Recognition of PqqD by an antibody Fv

PqqD, here from Spiribacter, is a peptide chaperone in pyrroloquinoline quinone biosynthesis.

Target sequence: MNGDVRVRLSAGMRLQWETAQSAYVMLYPEGMIKLNEPAGEILSRCDGRTVDALIGDLQQAFPRADLTADVITFLEEADSKGWLRTTKGEDDGY

Starting Fv: VH: EVQLQESGTELVKPGASVKISCKASGYRYRLGESHWVKQRPEQGLEWIGYIMPVNGKTKYNEKFKVKATLTADQSSSTAYMQLNSLTSEDSAVYFCKRIPLVVDLESYWGQGTTLTVSS VL: DIELTQSPSSLSASLGGKVTITCKASQDVNGFVGWYQHKPGKGPRLLIHYASSLLPGIPSRFRGSGSGRDYSFSISNLEGGDIATYYCLQELGGYTFGGGTKLEIK

Predicted complex (target, then binder):
């Protein structure tokens, strides 16, 4: 997955913090699933920004770790599960 | 695929400490959770706690907060559990469980480590 | 911590029969209950997640249901391979196993 690809949650999917559960959950039309904490932090940034911008934001929050390969691998797995909508973002990138 | 290899069977004396390891194969080690479960035949399964290797964050079952210390080594993809002040109640099979992404759908289990505490 | 009260602690049933196991949580767990099968010498195997959803490859004779604090699990058309100890697990506020149910088939 290239750094200029834009990522957004698939239509009908919602990421939500559940206070009673102290966890991120993903809501989809047929149910919900609990995410581990890193998955929630990555998916909360899938708002149409590029992969590079997403990694940059995570690296500011976790400055002592290079997470590039881990995040790219995670996004590819989430995309393969149908959780993401991706676009090849060469347009204007606003 | 994730595969987990636990350290071998341990025989230890009361009062000692032991460090059990769980080595994961797979390049996604840092973003997962490593969990530990105690199994005794008459007491069933008990969750001990977890660690996230990415930042070292831990969460413990209150029952095990003093007994267990969880650590992880990202460079070797290995999670560790140290058990302190061992008694016969600590004799059990200890499983590591790995959750690389989604809690319910992608869990992997180690083969179990048998700990025997005897004088 | 959230406690799970699993009943019964043991069951004996005939081949081809049906058994039902219940699990009551000390507070609402919003469907975050899984059901595990544990056979001696092997790691636990997840059968059902989110109260009622079967894992891939699990036969439909395994069934889970429930909401809130009250959950149940059943096995229909019992086979000899179903001899195991079964556990409920809540996965929301920490992780808590029920006490387990040892199933024997006679």
């Amino acid at each position: 997955m290239n750094g200029d690809v834009r990522v957004r949650l698939s239509a009908g999917m919602r990421l939500q913090w559940e206070t009673a559960q102290s966890a991120y959950v993903m809501l989809y039309p047929e149910g919900m699933i609990k995410l581990n904490e890193p998955a929630g932090e990555i998916l909360s940034r899938c708002d149409g920004r590029t992969v590079d911008a997403l990694i940059g934001d995570l690296q500011q929050a976790f400055p002592r770790a290079d997470l590039t390969a881990d995040v790219i691998t995670f996004l590819e797995e989430a995309d393969s599960k149908g959780w993401l909508r991706t676009t090849k973002g060469e347009d204007d990138g606003y | 695929e994730v595969q987990l290899q636990e350290s071998g069977t341990e025989l230890v004396k009361p009062g000692a400490s032991v460090k059990i390891s769980c080595k994961a194969s797979g390049y996604r080690y840092r973003l997962g959770e490593s969990h530990w479960v105690k199994q005794r035949p008459e007491q069933g399964l008990e969750w001990i706690g977890y660690i996230m290797p990415v930042n070292g964050k831990t969460k413990y079952n209150e029952k095990f907060k003093v007994k267990a210390t969880l650590t992880a080594d990202q460079s070797s993809s290995t999670a560790y559990m140290q058990l302190n002040s061992l008694t016969s109640e600590d004799s059990a099979v200890y499983f590591c469980k790995r959750i690389p992404l989604v809690v319910d759908l992608e869990s992997y289990w180690g083969q179990g480590t048998t700990l025997t505490v005897s004088s | 911590d959230i406690e799970l009260t699993q009943s019964p602690s043991s069951l004996s049933a005939s081949l081809g029969g049906k058994v039902t196991i219940t699990c009551k949580a000390s507070q609402d767990v919003n469907g975050f209950v899984g059901w595990y099968q544990h056979k001696p010498g092997k790691g636990p195997r997840l059968l059902i997640h989110y109260a009622s959803s079967l894992l891939p490859g699990i036969p439909s004779r395994f069934r889970g249901s429930g909401s809130g604090r009250d959950y149940s699990f059943s096995i229909s058309n019992l086979e000899g391979g179903d001899i195991a100890t079964y556990y409920c697990l809540q996965e929301l506020g920490g992780y808590t196993f029920g006490g387990g149910t040892k199933l024997e088939i006679k």

The site includes a strand bearing Met32, Ile33 and Lys34, a loop at Asn36, and helices that mix nonpolar Pro38, Ile42 and Phe74 with acidic Glu37 and Asp70. Binder residues are marked HC (heavy chain) or LC (light chain), and unmarked residues belong to PqqD. Numbering is sequential along each chain, not by an antibody scheme. Every structure and every effect on binding described here comes from computation, not experiment.

1. The first design combines HC G32K and HC K57E. HC Gly32 only grazes Asn36, while HC Lys57 forms a salt bridge with Glu37. With these substitutions, the predicted association deteriorates sharply. No reliable pose emerges. A carboxylate facing Glu37 would plausibly be repelled, although a lysine replacing glycine could also crowd the interface.

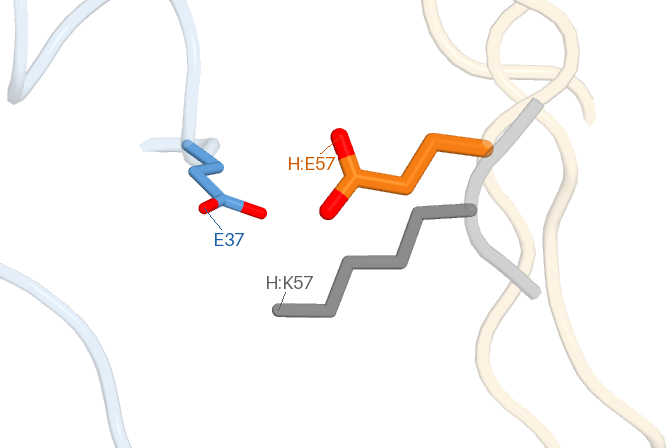
HC K57E is shown with Glu37, with the old side chain gray, the new one orange and the target blue. Each close-up shows one of several predicted models, with close polar atoms joined by dashes; the description keeps to bonds found in a majority of the models.

2. HC L31N and LC N30K are next made in the starting sequence. HC Leu31 rests against Pro38 and Asp70 and hydrogen-bonds through its backbone to Asn36; LC Asn30 has no steady contact. Predicted binding worsens greatly, and the complex cannot be modelled with confidence. Loss of nonpolar cover over Pro38 is a likely contributor.

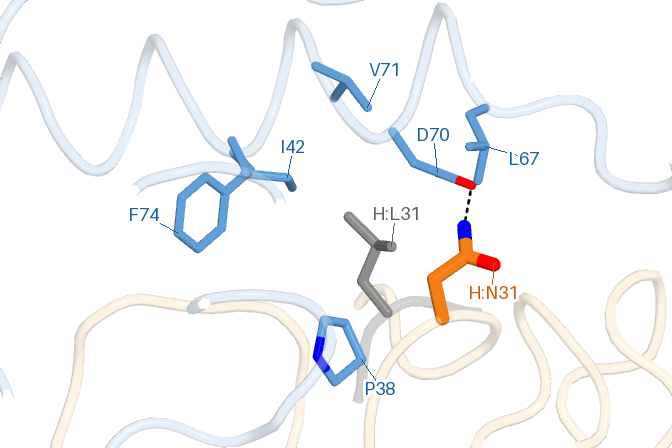
HC L31N is shown with Pro38, Leu67, Asp70 and Phe74.

3. HC E33G and HC V102L alter a glutamate lying against Asn36 and a valine touching Ile33 and Trp83. The binder is predicted to end up binding worse. Its placement is uncertain, so the cause is conjectural: glycine may give up useful contact, or leucine may be too large.

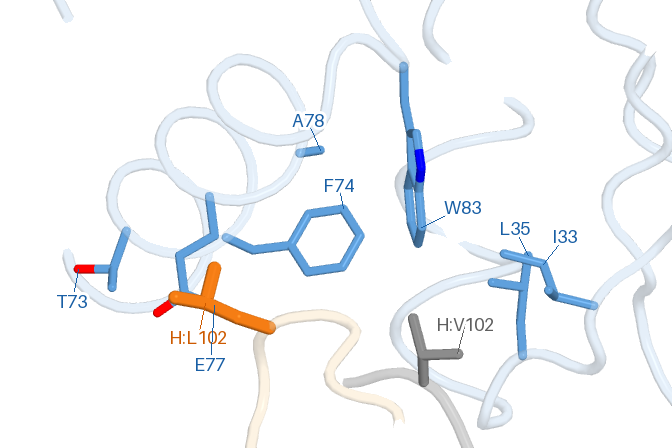
HC V102L is overlaid on the earlier pose, near Ile33, Leu35, Phe74 and Trp83.

4. HC V103A and LC F32V shorten two side chains. HC Val103 contacts Lys34 and Leu35 and shares a backbone hydrogen bond with the former; LC Phe32 covers Gln21, Val25, Met32 and Lys34. With both, the modelled association seems to hold. The smaller residues scarcely reach the target, but new contacts from LC Tyr50 to Ile33 and the Lys34 backbone may compensate. The parent sequence is unchanged.

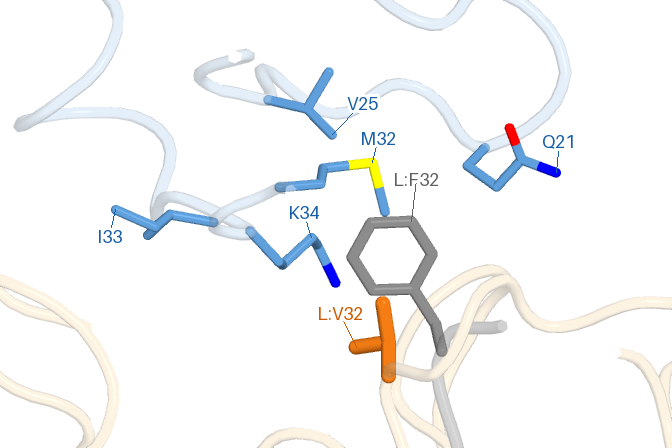
LC F32V is shown with Gln21, Val25, Met32 and Lys34.

5. LC F32W enlarges the same phenylalanine, and LC L92Y replaces a leucine touching Ala20 and Gln21. Predicted binding improves, and this design becomes the parent sequence. LC Trp32 keeps the earlier contacts and adds Ile33, while LC Tyr92 adds a backbone hydrogen bond with Gln21. Broader aromatic cover probably suits this surface, though neither substitution is tested alone.

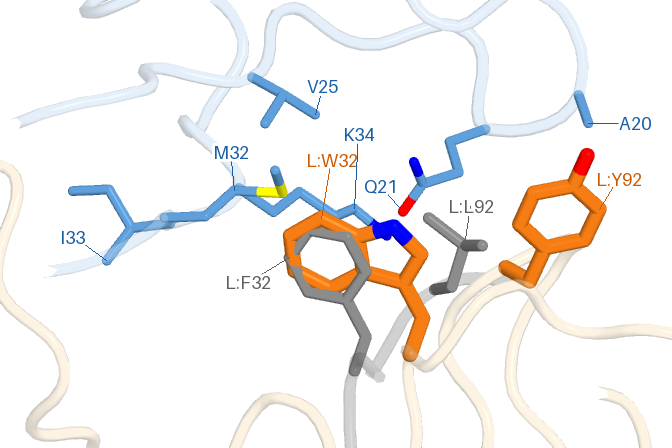
LC F32W and LC L92Y are shown with Ala20, Gln21, Val25 and Met32 to Lys34.

6. LC H49L changes a framework histidine that brushes Met32 and Ile33, and LC Y92P replaces the tyrosine at Ala20 and Gln21. The binder ends up binding worse in the model. The pose shifts, LC Leu49 makes no steady contact, and LC Pro92 meets Gln21, Ala23 and Lys34. Proline restricts the backbone and lacks an amide hydrogen, which may explain why the hydrogen bond with Gln21 disappears.

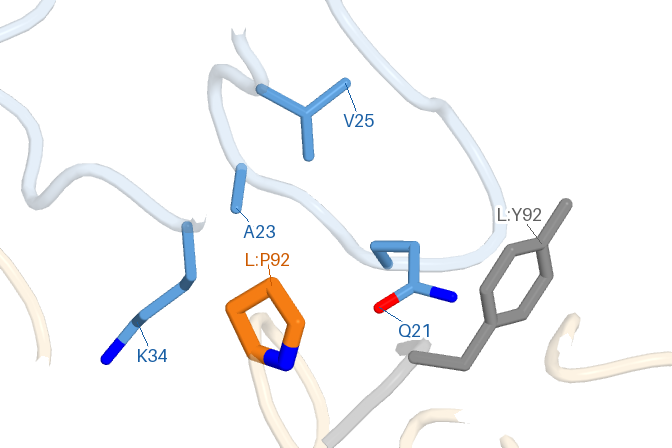
LC Y92P is shown with Gln21, Ala23 and Lys34, with the old binder overlaid on the new pose.

7. HC R30K accompanies HC L105M. HC Arg30 pairs with Asp70 and hydrogen-bonds to the Asp66 backbone; HC Leu105 touches Ile33. With these substitutions, the computed association seems to hold, and the parent sequence stays. Lysine keeps both polar interactions and adds contact with Leu67, while methionine still meets Ile33. The similar chemistry appears to do similar work.

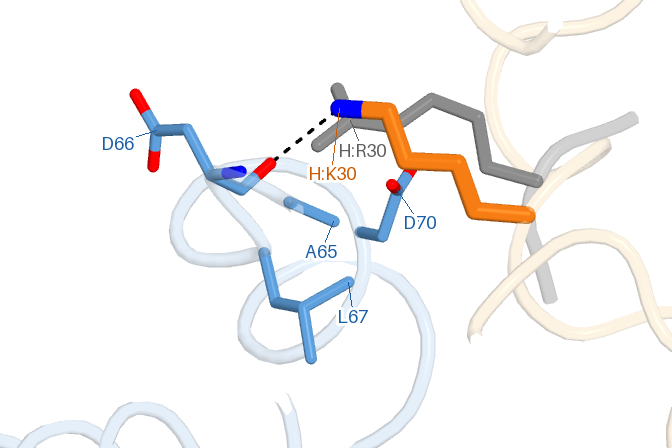
HC R30K is shown with Asp66, Leu67 and Asp70.

8. HC R28K and HC R30L replace arginines that form salt bridges with Glu77 and Asp70, respectively. Predicted binding holds, and the design is not carried forward. Both bridges vanish, but HC Lys28 lies against Asp70, and HC Leu30 against Leu67 and Asp70. Packing may offset the lost ion pairs, which often contribute little when exposed to water.

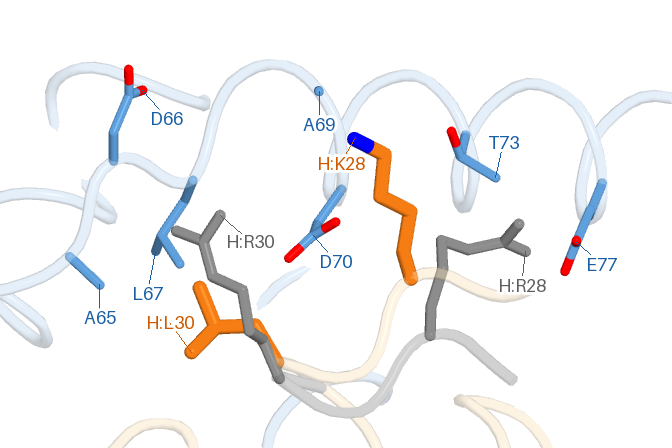
HC R28K and HC R30L are shown with Leu67, Asp70 and Glu77.

9. HC R30L is now paired with HC G32D, changing the arginine at Asp66 and Asp70 and the glycine near Asn36. The binder is predicted to end up binding better, and becomes the parent sequence. HC Leu30 touches Ala65, HC Leu31 gains Leu67 and HC Arg28 gains Asp70, while HC Asp32 hardly reaches Asn36. Comparison with design 8 suggests that the aspartate or the retained HC Arg28 matters, perhaps by repositioning the loop.

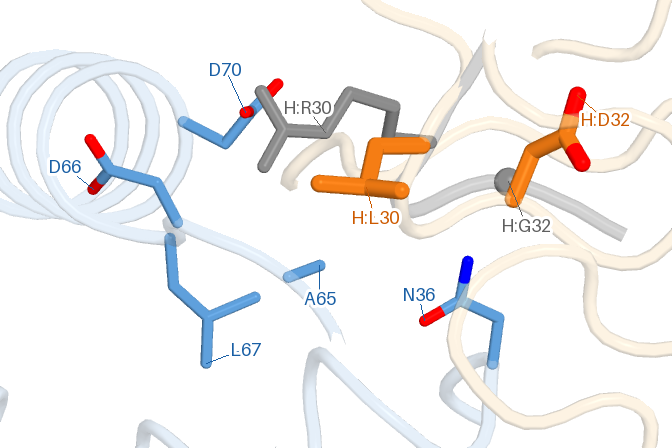
HC R30L and HC G32D are shown with Asn36, Ala65, Leu67 and Asp70.

10. HC V54A trims a valine resting on Phe62, and HC K57R exchanges the lysine paired with Glu37. With this pair, the predicted association deteriorates. Alanine still meets Phe62 and arginine keeps the salt bridge, so the contacts do not explain the result.

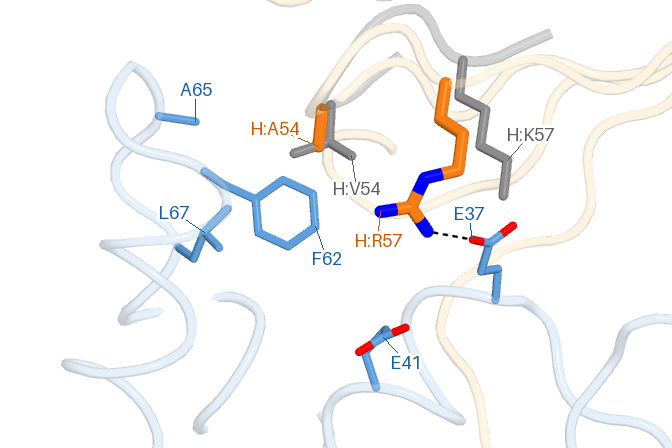
HC V54A and HC K57R are shown with Glu37, Glu41 and Phe62.

11. HC Y29S replaces a tyrosine with no steady contact, and HC V102G a valine that now only skims Phe74 and Glu77. Computed binding improves, and both enter the parent sequence. HC Ser29 also lacks steady contact, but HC Gly102 forms a backbone-to-backbone hydrogen bond with Asn36. HC Ile99 gains packing against Asn36, and HC Val103 moves from the Phe74 helix to Ile33. Glycine's flexibility plausibly lets CDR-H3 settle closer, although an indirect effect of the serine remains possible.

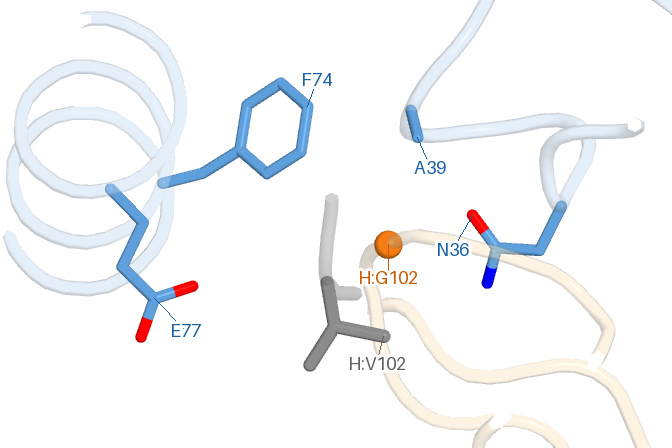
HC V102G is shown with Asn36, Ala39, Phe74 and Glu77.

12. HC M52L changes a methionine spanning Glu37 and Pro38, and LC G93I a glycine just reaching Ala20. The binder is expected to bind about as well as before, and the parent sequence stands. HC Leu52 loses Pro38, whereas LC Ile93 settles against Ala20, so small losses and gains may cancel.

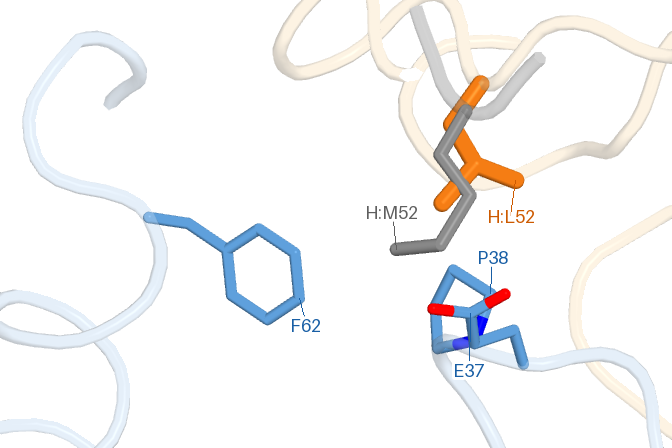
HC M52L is shown with Glu37, Pro38 and Phe62.

13. HC L101Y is combined with LC Y50V. HC Leu101 nestles among Pro38, Ala39, Ile42, Asp70 and Phe74; LC Tyr50 touches Met32. With these substitutions, the modelled association deteriorates severely. LC Val50 retains Met32, but HC Tyr101 reaches only Thr73 and Phe74, and HC Ile99 and HC Pro100 lose their backbone hydrogen bonds to Asn36. Tyrosine is probably too bulky for the pocket and displaces the loop.

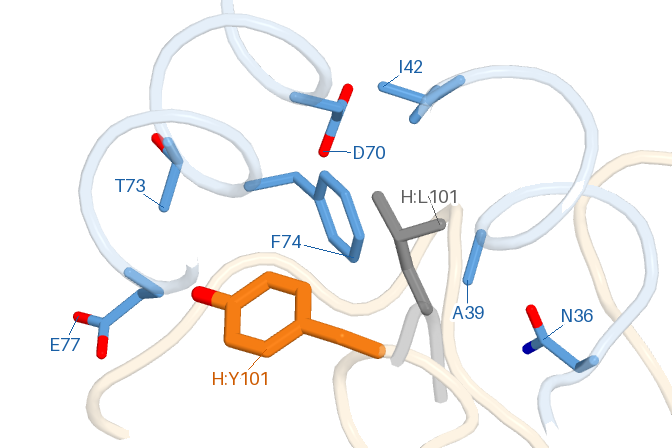
HC L101Y is shown with Asn36, Ala39, Ile42, Thr73 and Phe74.

14. HC V103T alters the valine against Ile33 and Trp83, alongside LC G93I near Ala20. Predicted binding holds, and neither is kept. Threonine preserves both contacts, presumably because its branched shape resembles valine, and LC Ile93 again rests on Ala20.

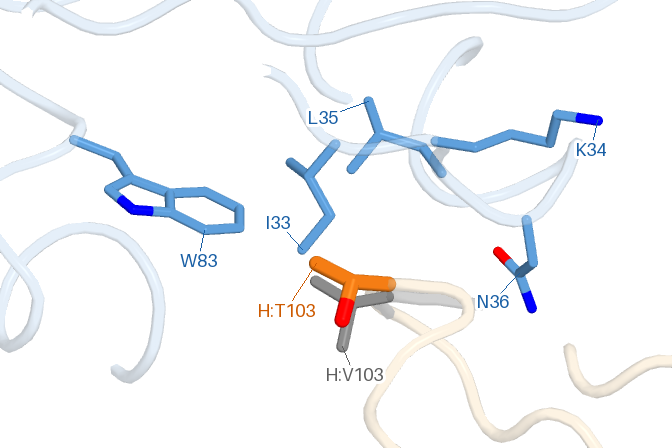
HC V103T is shown with Ile33, Leu35 and Trp83.

15. LC A51T changes a residue without steady contact, and LC E91N replaces the salt-bridge partner of Lys34. The binder is predicted to end up binding worse. LC Thr51 gains no steady contact, and LC Asn91 holds Lys34 only through a backbone hydrogen bond. The missing charge is a likely cause, along with lost hydrogen bonds from HC Leu31 to Asn36 and from LC Tyr92 to Gln21.

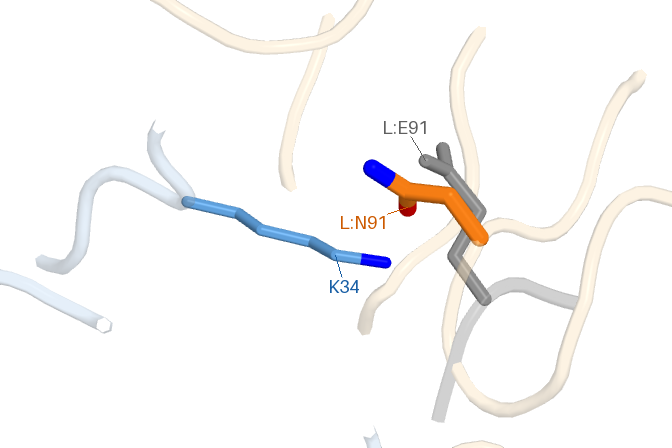
LC E91N is shown with Lys34.

Design 11 is the best overall. It carries HC Y29S, R30L, G32D and V102G with LC F32W and L92Y. Its interface is confidently modelled, and its predicted binding is far better than that of the starting Fv.

Final sequence: VH: EVQLQESGTELVKPGASVKISCKASGYRSLLDESHWVKQRPEQGLEWIGYIMPVNGKTKYNEKFKVKATLTADQSSSTAYMQLNSLTSEDSAVYFCKRIPLGVDLESYWGQGTTLTVSS VL: DIELTQSPSSLSASLGGKVTITCKASQDVNGWVGWYQHKPGKGPRLLIHYASSLLPGIPSRFRGSGSGRDYSFSISNLEGGDIATYYCLQEYGGYTFGGGTKLEIK

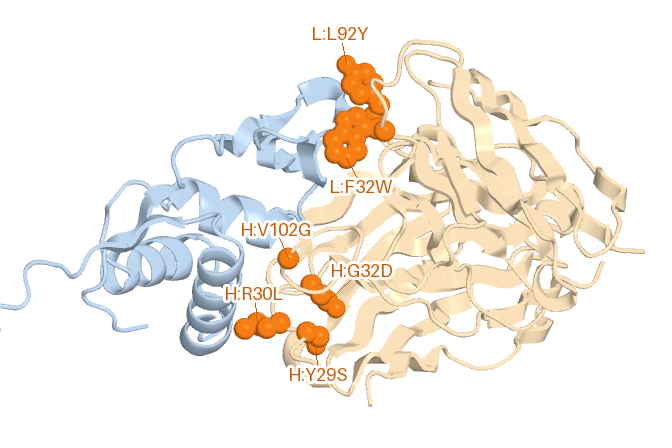
The final complex shows PqqD in pale blue and the Fv in pale orange, with side chains that differ from the start as orange spheres.

The predictions favor a binder whose CDR-H3 backbone hydrogen-bonds to Lys34 and Asn36, with leucine at HC 101 in the pocket between Pro38 and Phe74, glycine at HC 102, and a compact branched residue at HC 103. Around this core, they favor aromatic residues at LC 32 and LC 92, leucine at HC 31 over Pro38, and two charge pairs: HC Lys57 with Glu37, and LC Glu91 with Lys34. HC 30 accepts either a basic or an aliphatic side chain, and leucine there does well alongside HC Asp32.

They disfavor added bulk at HC 101 or HC 102, proline at LC 92, a small polar residue at HC 31, and loss of either charge pair. Even the conservative combination of HC V54A and HC K57R fares worse. Because the substitutions come in pairs, each preference at a single position remains an inference.